Designing a minibinder against elongation factor P

Target, elongation factor P (EF-P) from Nitrobacteraceae: MKISERYKTTDQVEKATIEERNYTYLYEDQDGFHFMNPETYDQVQVPKDVVGTQAAYLQENMTVKLSMHDTNPVSIALPQRVTLEVVDTEPVTKGQTASSSYKPAVLSNGVRTGVPPHITVGTRIVVMTEDGSYCERAKD

Starting binder, 71 residues: SLYDETLRRVMAAAPGVPLRAVRTLYNITRERTEKQGRERGLSEGEIRRTIRRTLREIFRAFREKARRLRQ

Predicted structure:
Amino acid sequence: MKISERYKTTDQVEKATIEERNYTYLYEDQDGFHFMNPETYDQVQVPKDVVGTQAAYLQENMTVKLSMHDTNPVSIALPQRVTLEVVDTEPVTKGQTASSSYKPAVLSNGVRTGVPPHITVGTRIVVMTEDGSYCERAKD
Amino acid sequence: SLYDETLRRVMAAAPGVPLRAVRTLYNITRERTEKQGRERGLSEGEIRRTIRRTLREIFRAFREKARRLRQ
Repeated sequence: MKISERYKTTDQVEKATIEERNYTYLYEDQDGFHFMNPETYDQVQVPKDVVGTQAAYLQENMTVKLSMHDTNPVSIALPQRVTLEVVDTEPVTKGQTASSSYKPAVLSNGVRTGVPPHITVGTRIVVMTEDGSYCERAKD
Repeated sequence: SLYDETLRRVMAAAPGVPLRAVRTLYNITRERTEKQGRERGLSEGEIRRTIRRTLREIFRAFREKARRLRQ
């Protein structure tokens, strides 16, 4: 005789369904950042803390991917790279050595980053939206 | 112009929307619709009518959002 078997505890947690959708950035206001689905024209507001420090790289008309739980945006993915203009950096000095390090620069969105020594003010550069790191000169 | 009409309607319905956002929406809508319409072989008249219709839908979306915020 006997049974005795302990009951298993059901540990299942309700799974959240996360969907990823393309949205076009419109503008920022005091409530956060506003986006529009380019196919349905539905607008969604994303709080500033969800966008975080990548907010500096948002540009009008940029397509981002929003991860949605139901109708609520829970995370955002910007394009990996963005083109910005250098608005301040040291001028090029004749006779610089070949081993020169990156020099500080300020970009058109206010981000500070390092650029190669021969980059001048007015140069358009491609940077990573994750951290502002220099990729290359823009091809335009 | 269609841009001016769109601007007036959005600003009246949603005065907190920046002018640059409205201009950008107009330009994107026009460019996207022209590209898609030409790929599908639509006439220039059909493309213009599609742009007008799409901008009206966008204007309605701004108006509806503004109405909800007043609730």

The site lies mostly on strands of the target, which present Leu26, Tyr27, Met36, Tyr41, Gln43 and Asn61, with Pro38, Glu39 and Glu60 in nearby loops. The binder meets it with its second and third helices and the loop preceding the second. All structures and binding effects here are computed, and none has been measured. Each variant is compared with the working design, the best one up to that point.

Q: The binder's Leu25, in the second helix, rests against the target's Leu26 and Met36. What does alanine in its place do?

A: Predicted binding is improved, and this becomes the working design. Ala25 keeps only the Met36 contact, but the binder's Ala21 and Thr24 now reach target Leu26, and its Arg23 forms a salt bridge with target Glu60. Although contacts from binder Ile28 and Glu57 are lost, the smaller side chain probably lets the helix settle closer.

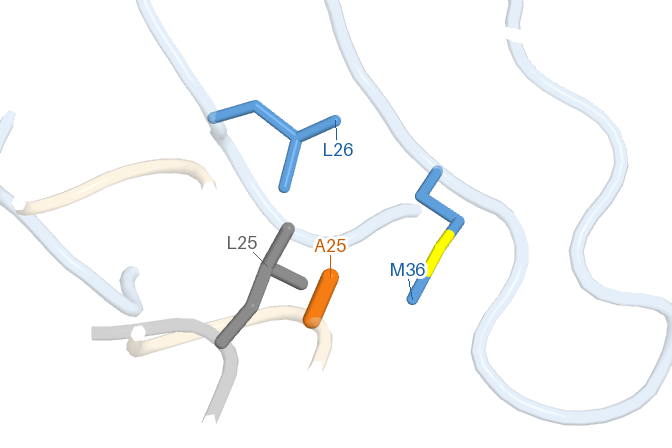
Alanine in place of Leu25 near target Leu26 and Met36, with the old side chain gray, the new one orange and target residues blue. In every panel, a dashed line is a polar contact in that particular model; the text counts only contacts that most of the models share.

Q: One turn earlier, the binder's Ala21 touches the target's Leu26 and Tyr27. What about serine in place of Ala21?

A: The predicted effect is strongly negative, and the binder cannot be placed reliably on the target. The added hydroxyl may be stranded against nonpolar surface without a hydrogen-bond partner.

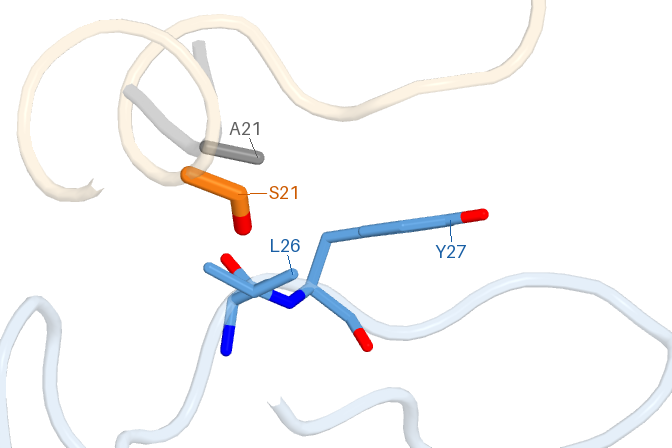
Serine in place of Ala21, overlaid on the earlier pose, with target Leu26 and Tyr27.

Q: The binder's Arg32 lies against target Glu39 and hydrogen-bonds to its backbone, while Arg63, in the third helix, has no consistent partner. What follows from phenylalanine in place of Arg32 together with glutamate in place of Arg63?

A: Predicted binding is essentially unchanged, and neither replacement is kept. Phe32 touches Glu39 without the hydrogen bond, Glu63 makes no lasting contact, and binder Thr24 gains a hydrogen bond to target Asn61. Gains and losses may cancel, but the two replacements cannot be judged separately.

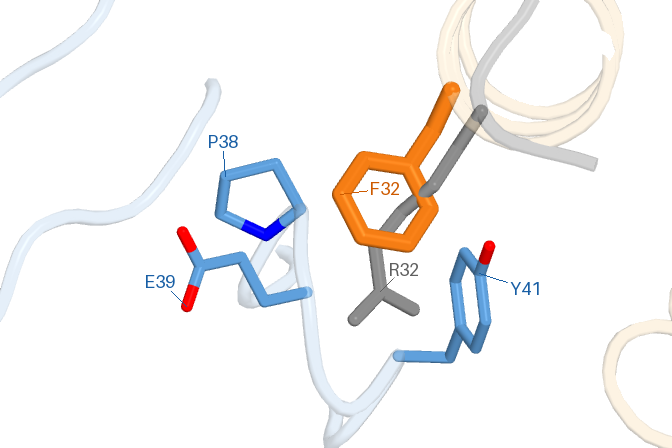
Phenylalanine in place of Arg32, with target Pro38, Glu39 and Tyr41.

Q: In the third helix, the binder's Phe62 meets the target's Leu26 and Gln43. How does tyrosine in its place fare?

A: The predicted effect is about neutral, so phenylalanine stays. Tyr62 keeps Gln43 but loses Leu26. Binder Thr24 hydrogen-bonds to target Asn61 and binder Lys65 pairs with target Asp31, which perhaps offsets the lost nonpolar contact.

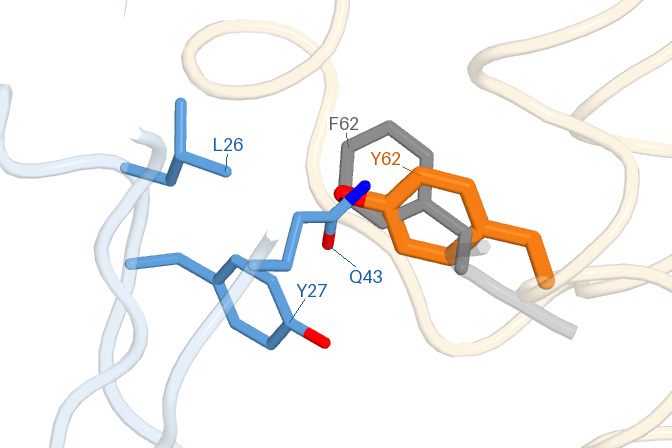
Tyrosine in place of Phe62, with target Leu26, Tyr27 and Gln43.

Q: The binder's Thr54, in the same helix, touches target Tyr41. What happens with methionine in place of Thr54?

A: Predicted binding stays about the same, and the variant is set aside. Met54 also touches Tyr41, while binder Arg20 slips away from target Glu60. The longer side chain appears to find nothing more to hold.

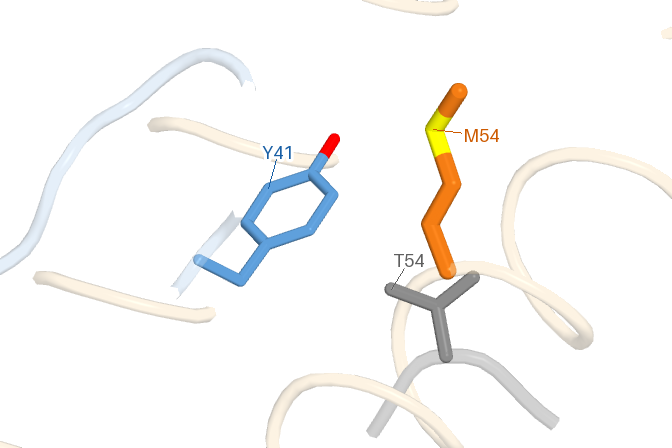
Methionine in place of Thr54, with target Tyr41.

Q: The binder's Ile28, in the second helix, sits among the target's Thr24, Met36 and Pro38. What does arginine in its place do?

A: It is expected to reduce affinity sharply, and no dependable bound arrangement emerges. This largely nonpolar patch probably suits a branched hydrocarbon much better than a long, charged side chain.

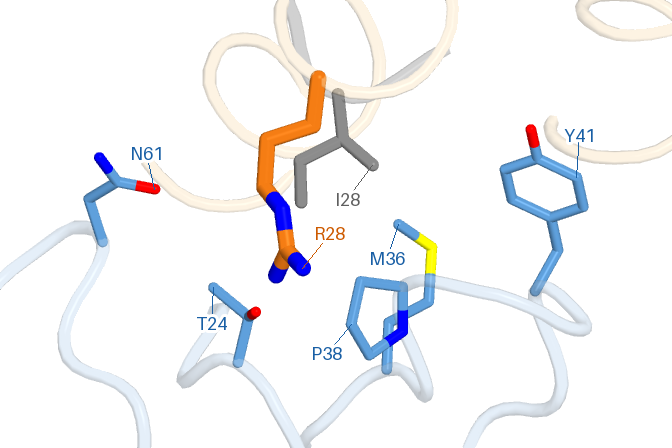
Arginine in place of Ile28, overlaid on the earlier pose, with target Thr24, Met36 and Pro38.

Q: What about histidine in place of the binder's Ala21, which lies against target Leu26 and Tyr27?

A: This is computed to be highly unfavorable, with the binder's position left uncertain. The ring is probably too big for the space. Together with serine, it suggests that this spot accepts neither added polarity nor added bulk.

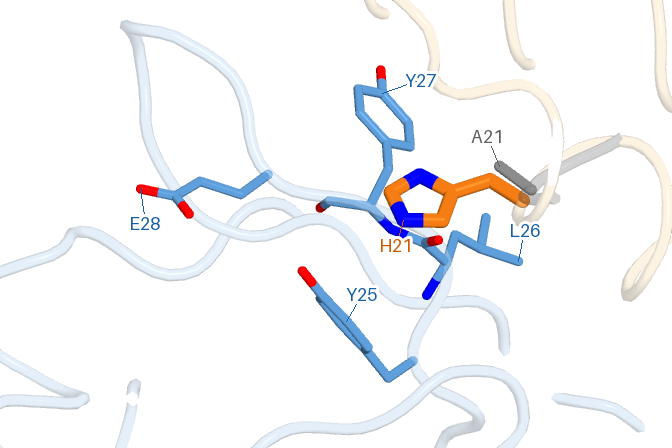
Histidine in place of Ala21, overlaid on the earlier pose, with target Leu26 and Tyr27.

Q: The binder's Thr24, in the second helix, leans on target Leu26. How does asparagine in its place fare?

A: Predicted binding is reduced, and the modelled placement is doubtful. Asparagine lacks threonine's methyl group and branching, so it may fit less well against the leucine.

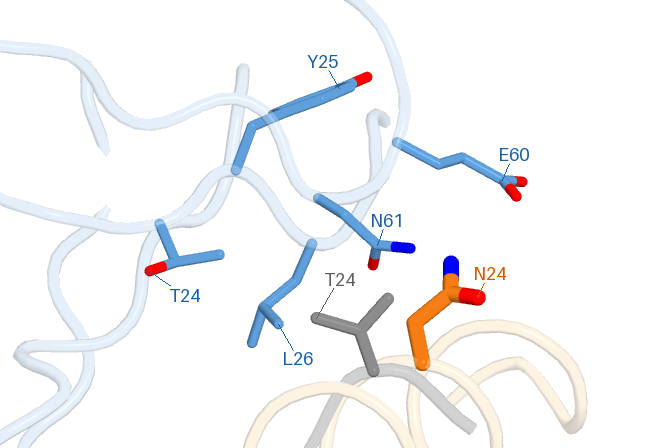
Asparagine in place of binder Thr24, with target Leu26, Glu60 and Asn61.

Q: The binder's Arg32 still contacts target Glu39 and hydrogen-bonds to its backbone. What does histidine in place of Arg32 do?

A: The replacement is computed to be favorable and joins the working design. His32 gives up the hydrogen bond but touches both Glu39 and target Tyr41. Binder Ile28 also reaches Tyr41, and binder Thr24 hydrogen-bonds to target Asn61. The compact polar ring may fit between glutamate and tyrosine in a way phenylalanine, in its paired variant, does not.

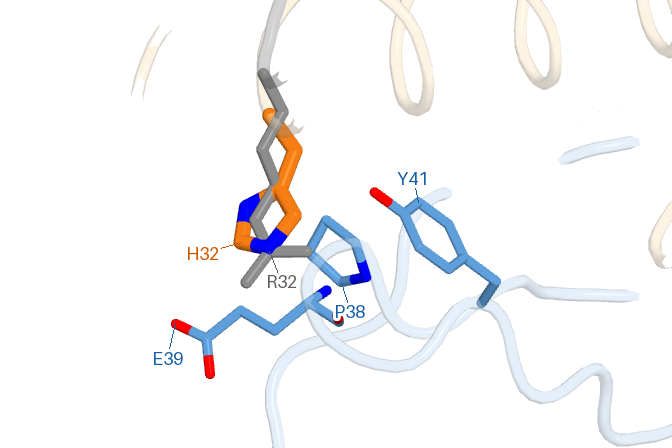
Histidine in place of Arg32, with target Pro38, Glu39 and Tyr41.

Q: The binder's Thr24 now both touches target Leu26 and hydrogen-bonds to target Asn61. What about valine in place of this threonine?

A: The predicted effect is negative. Val24 touches the target's Leu26, Glu60 and Asn61 but cannot make the hydrogen bond, and binder Ile28 loses target Tyr41. Since valine keeps only the shape and asparagine only the polarity, the position seems to need both.

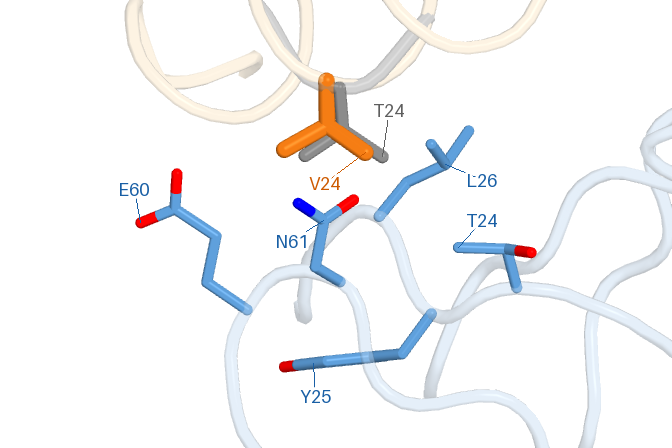
Valine in place of binder Thr24, with target Leu26, Glu60 and Asn61.

Q: Early in the second helix, the binder's Arg20 only grazes the target's Leu26 and Glu60. What follows from aspartate in its place?

A: Predicted binding is greatly reduced. Asp20 puts a negative charge beside Glu60, and the likely repulsion seems to unsettle its neighbors: binder Val17 loses target Tyr27, and binder Thr24 loses its hydrogen bond to target Asn61. Charge can matter even where contact is light.

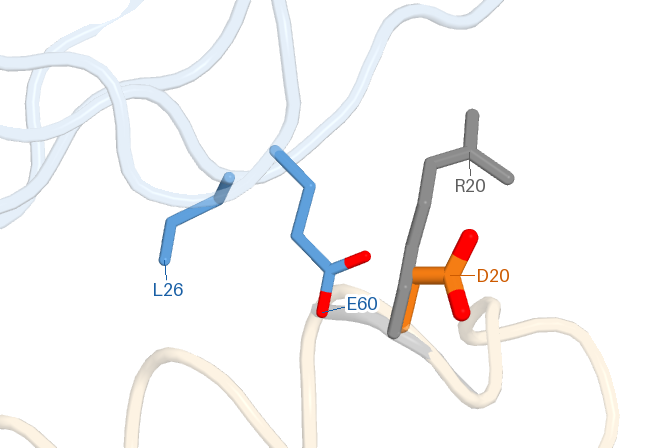
Aspartate in place of Arg20, with target Leu26 and Glu60.

Q: The binder's Thr29, in the second helix, brushes target Tyr41, and its Ile58, in the third, rests on target Met36 and Tyr41. What does valine in place of both do?

A: The pair is expected to enhance affinity, and both are carried forward. Val29 sits against Tyr41, while Val58 touches Tyr41 and makes a backbone hydrogen bond with target Gln43. Small nonpolar side chains may fit more snugly around the tyrosine, though neither replacement can be credited alone.

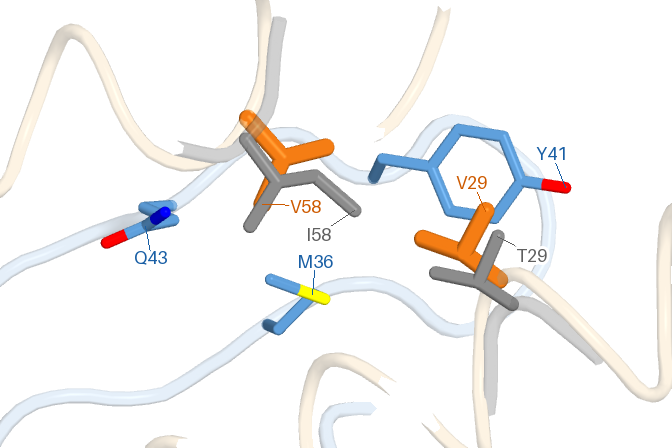
Valine in place of Thr29 and Ile58, with target Met36, Tyr41 and Gln43.

Q: The binder's Ile28 now touches the target's Thr24, Met36, Pro38 and Tyr41. How does serine in its place fare?

A: This is computed to be unfavorable. Ser28 scarcely reaches Met36, Pro38 and Tyr41. Binder Thr33 also loses a hydrogen bond to Tyr41, and binder Lys65 a salt bridge with target Asp29. As with arginine, the likely cause is the loss of a well-fitting nonpolar side chain.

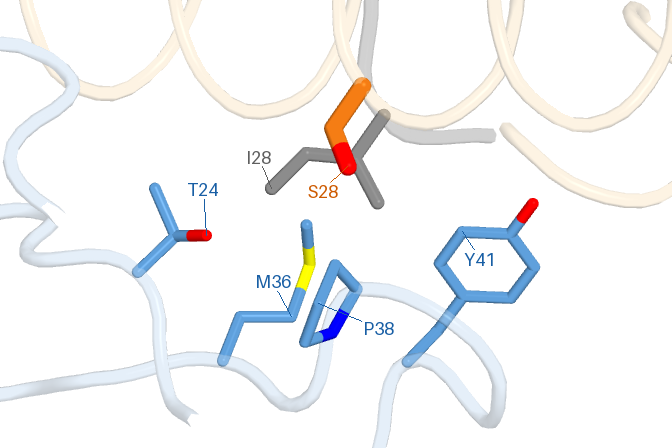
Serine in place of Ile28, with target Thr24, Met36, Pro38 and Tyr41.

Q: The binder's Leu19, at the start of the second helix, makes no regular contact with the target. What does proline in its place do?

A: Predicted binding is improved, and proline enters the working design. The contacts do not explain this: Pro19 also stays clear of the target, binder Val58 loses target Tyr41 and its bond to Gln43, and binder Phe62 loses a contact with target Tyr27. Proline often suits a helix's first turn and may steady the backbone here.

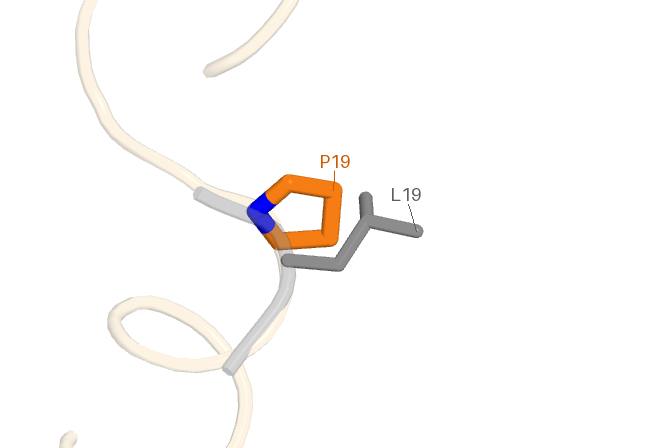
Proline in place of Leu19, with no target residue close enough to draw.

Q: In the adjoining loop, the binder's Pro18 lies against target Tyr27. What about leucine in place of Pro18?

A: Affinity is expected to fall steeply, and the complex cannot be modelled with confidence. Proline's ring probably both fixes the loop's shape and fits against the tyrosine, a combination that flexible leucine lacks.

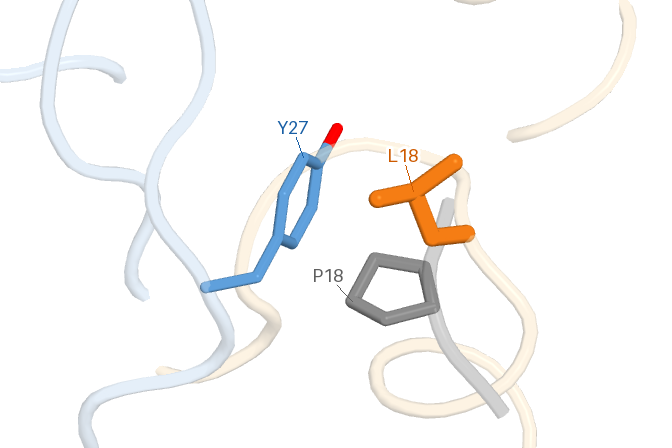
Leucine in place of Pro18, overlaid on the earlier pose, with target Tyr27.

Q: The binder's Val29 rests on target Tyr41. What follows from histidine in its place?

A: The predicted effect is strongly negative. His29 touches Tyr41 and even hydrogen-bonds to it, but the binder's Ile28 and His32 both lose that tyrosine, and binder Thr24 loses its bond to target Asn61. The larger ring seems to displace the helix, costing more than the new bond returns.

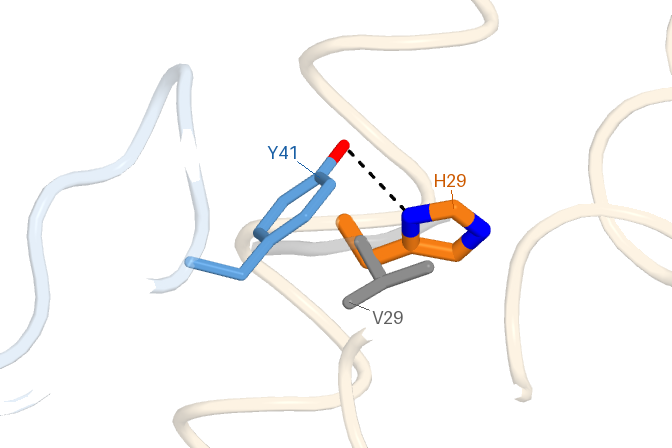
Histidine in place of Val29, with target Tyr41.

Q: The binder's Ala25 touches target Met36. What does leucine in place of Ala25, restoring the starting residue, do?

A: Predicted binding is reduced, so alanine stays. Leu25 still touches Met36, and the binder's Val58 and Leu69 gain target Tyr41 and Gln45, respectively. However, binder Val58 loses Met36, Phe62 loses target Leu26, and Thr33 loses its hydrogen bond to Tyr41. Again, bulk here appears to disturb how the helices sit.

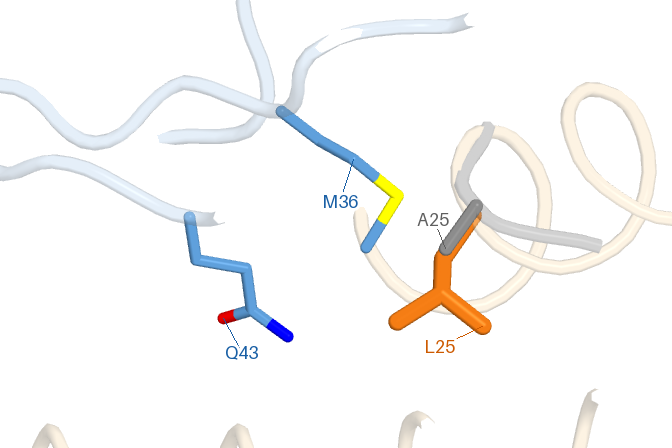
Leucine in place of Ala25, with target Met36 and Gln43.

The best design overall carries Pro19, Ala25, Val29, His32 and Val58. Its predicted binding is greatly improved over the start, and its interface is modelled with confidence.

Final binder: SLYDETLRRVMAAAPGVPPRAVRTAYNIVREHTEKQGRERGLSEGEIRRTIRRTLREVFRAFREKARRLRQ

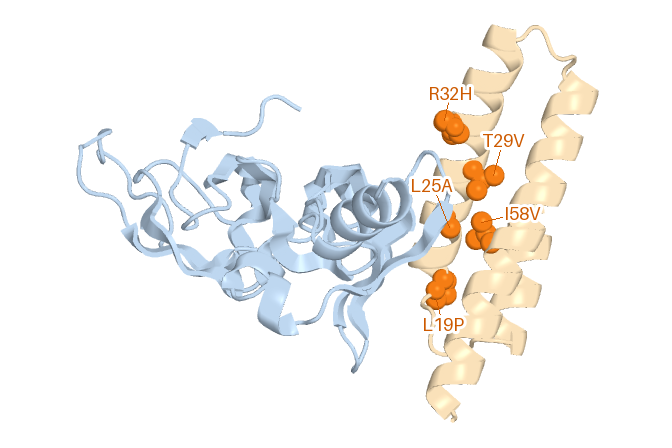
The final complex, with the target pale blue, the binder pale orange and side chains that differ from the start as orange spheres.

The predictions favor a close, mostly nonpolar fit, led by the binder's second helix and the preceding loop. Binder Val17, Pro18 and Ala21 cover target Tyr27, with rigid proline preferred at 18 and small alanine at 21 and 25. Binder position 28 favors isoleucine against the target's Met36, Pro38 and Tyr41. Around that tyrosine, the favored binder residues are histidine at 32 and valine at 29, the latter tested together with valine at 58. In the third helix, Val58 covers target Met36 and Phe62 meets target Leu26 and Gln43, while positions 54 and 62 tolerate the changes tried.

The predictions also favor threonine at binder position 24, which combines contact with target Leu26 and a hydrogen bond to target Asn61, and proline at 19, away from the interface. They argue against extra bulk at binder positions 21, 25 and 29, polar side chains at 21 and 28, and a negative charge at 20 beside the target's Glu60.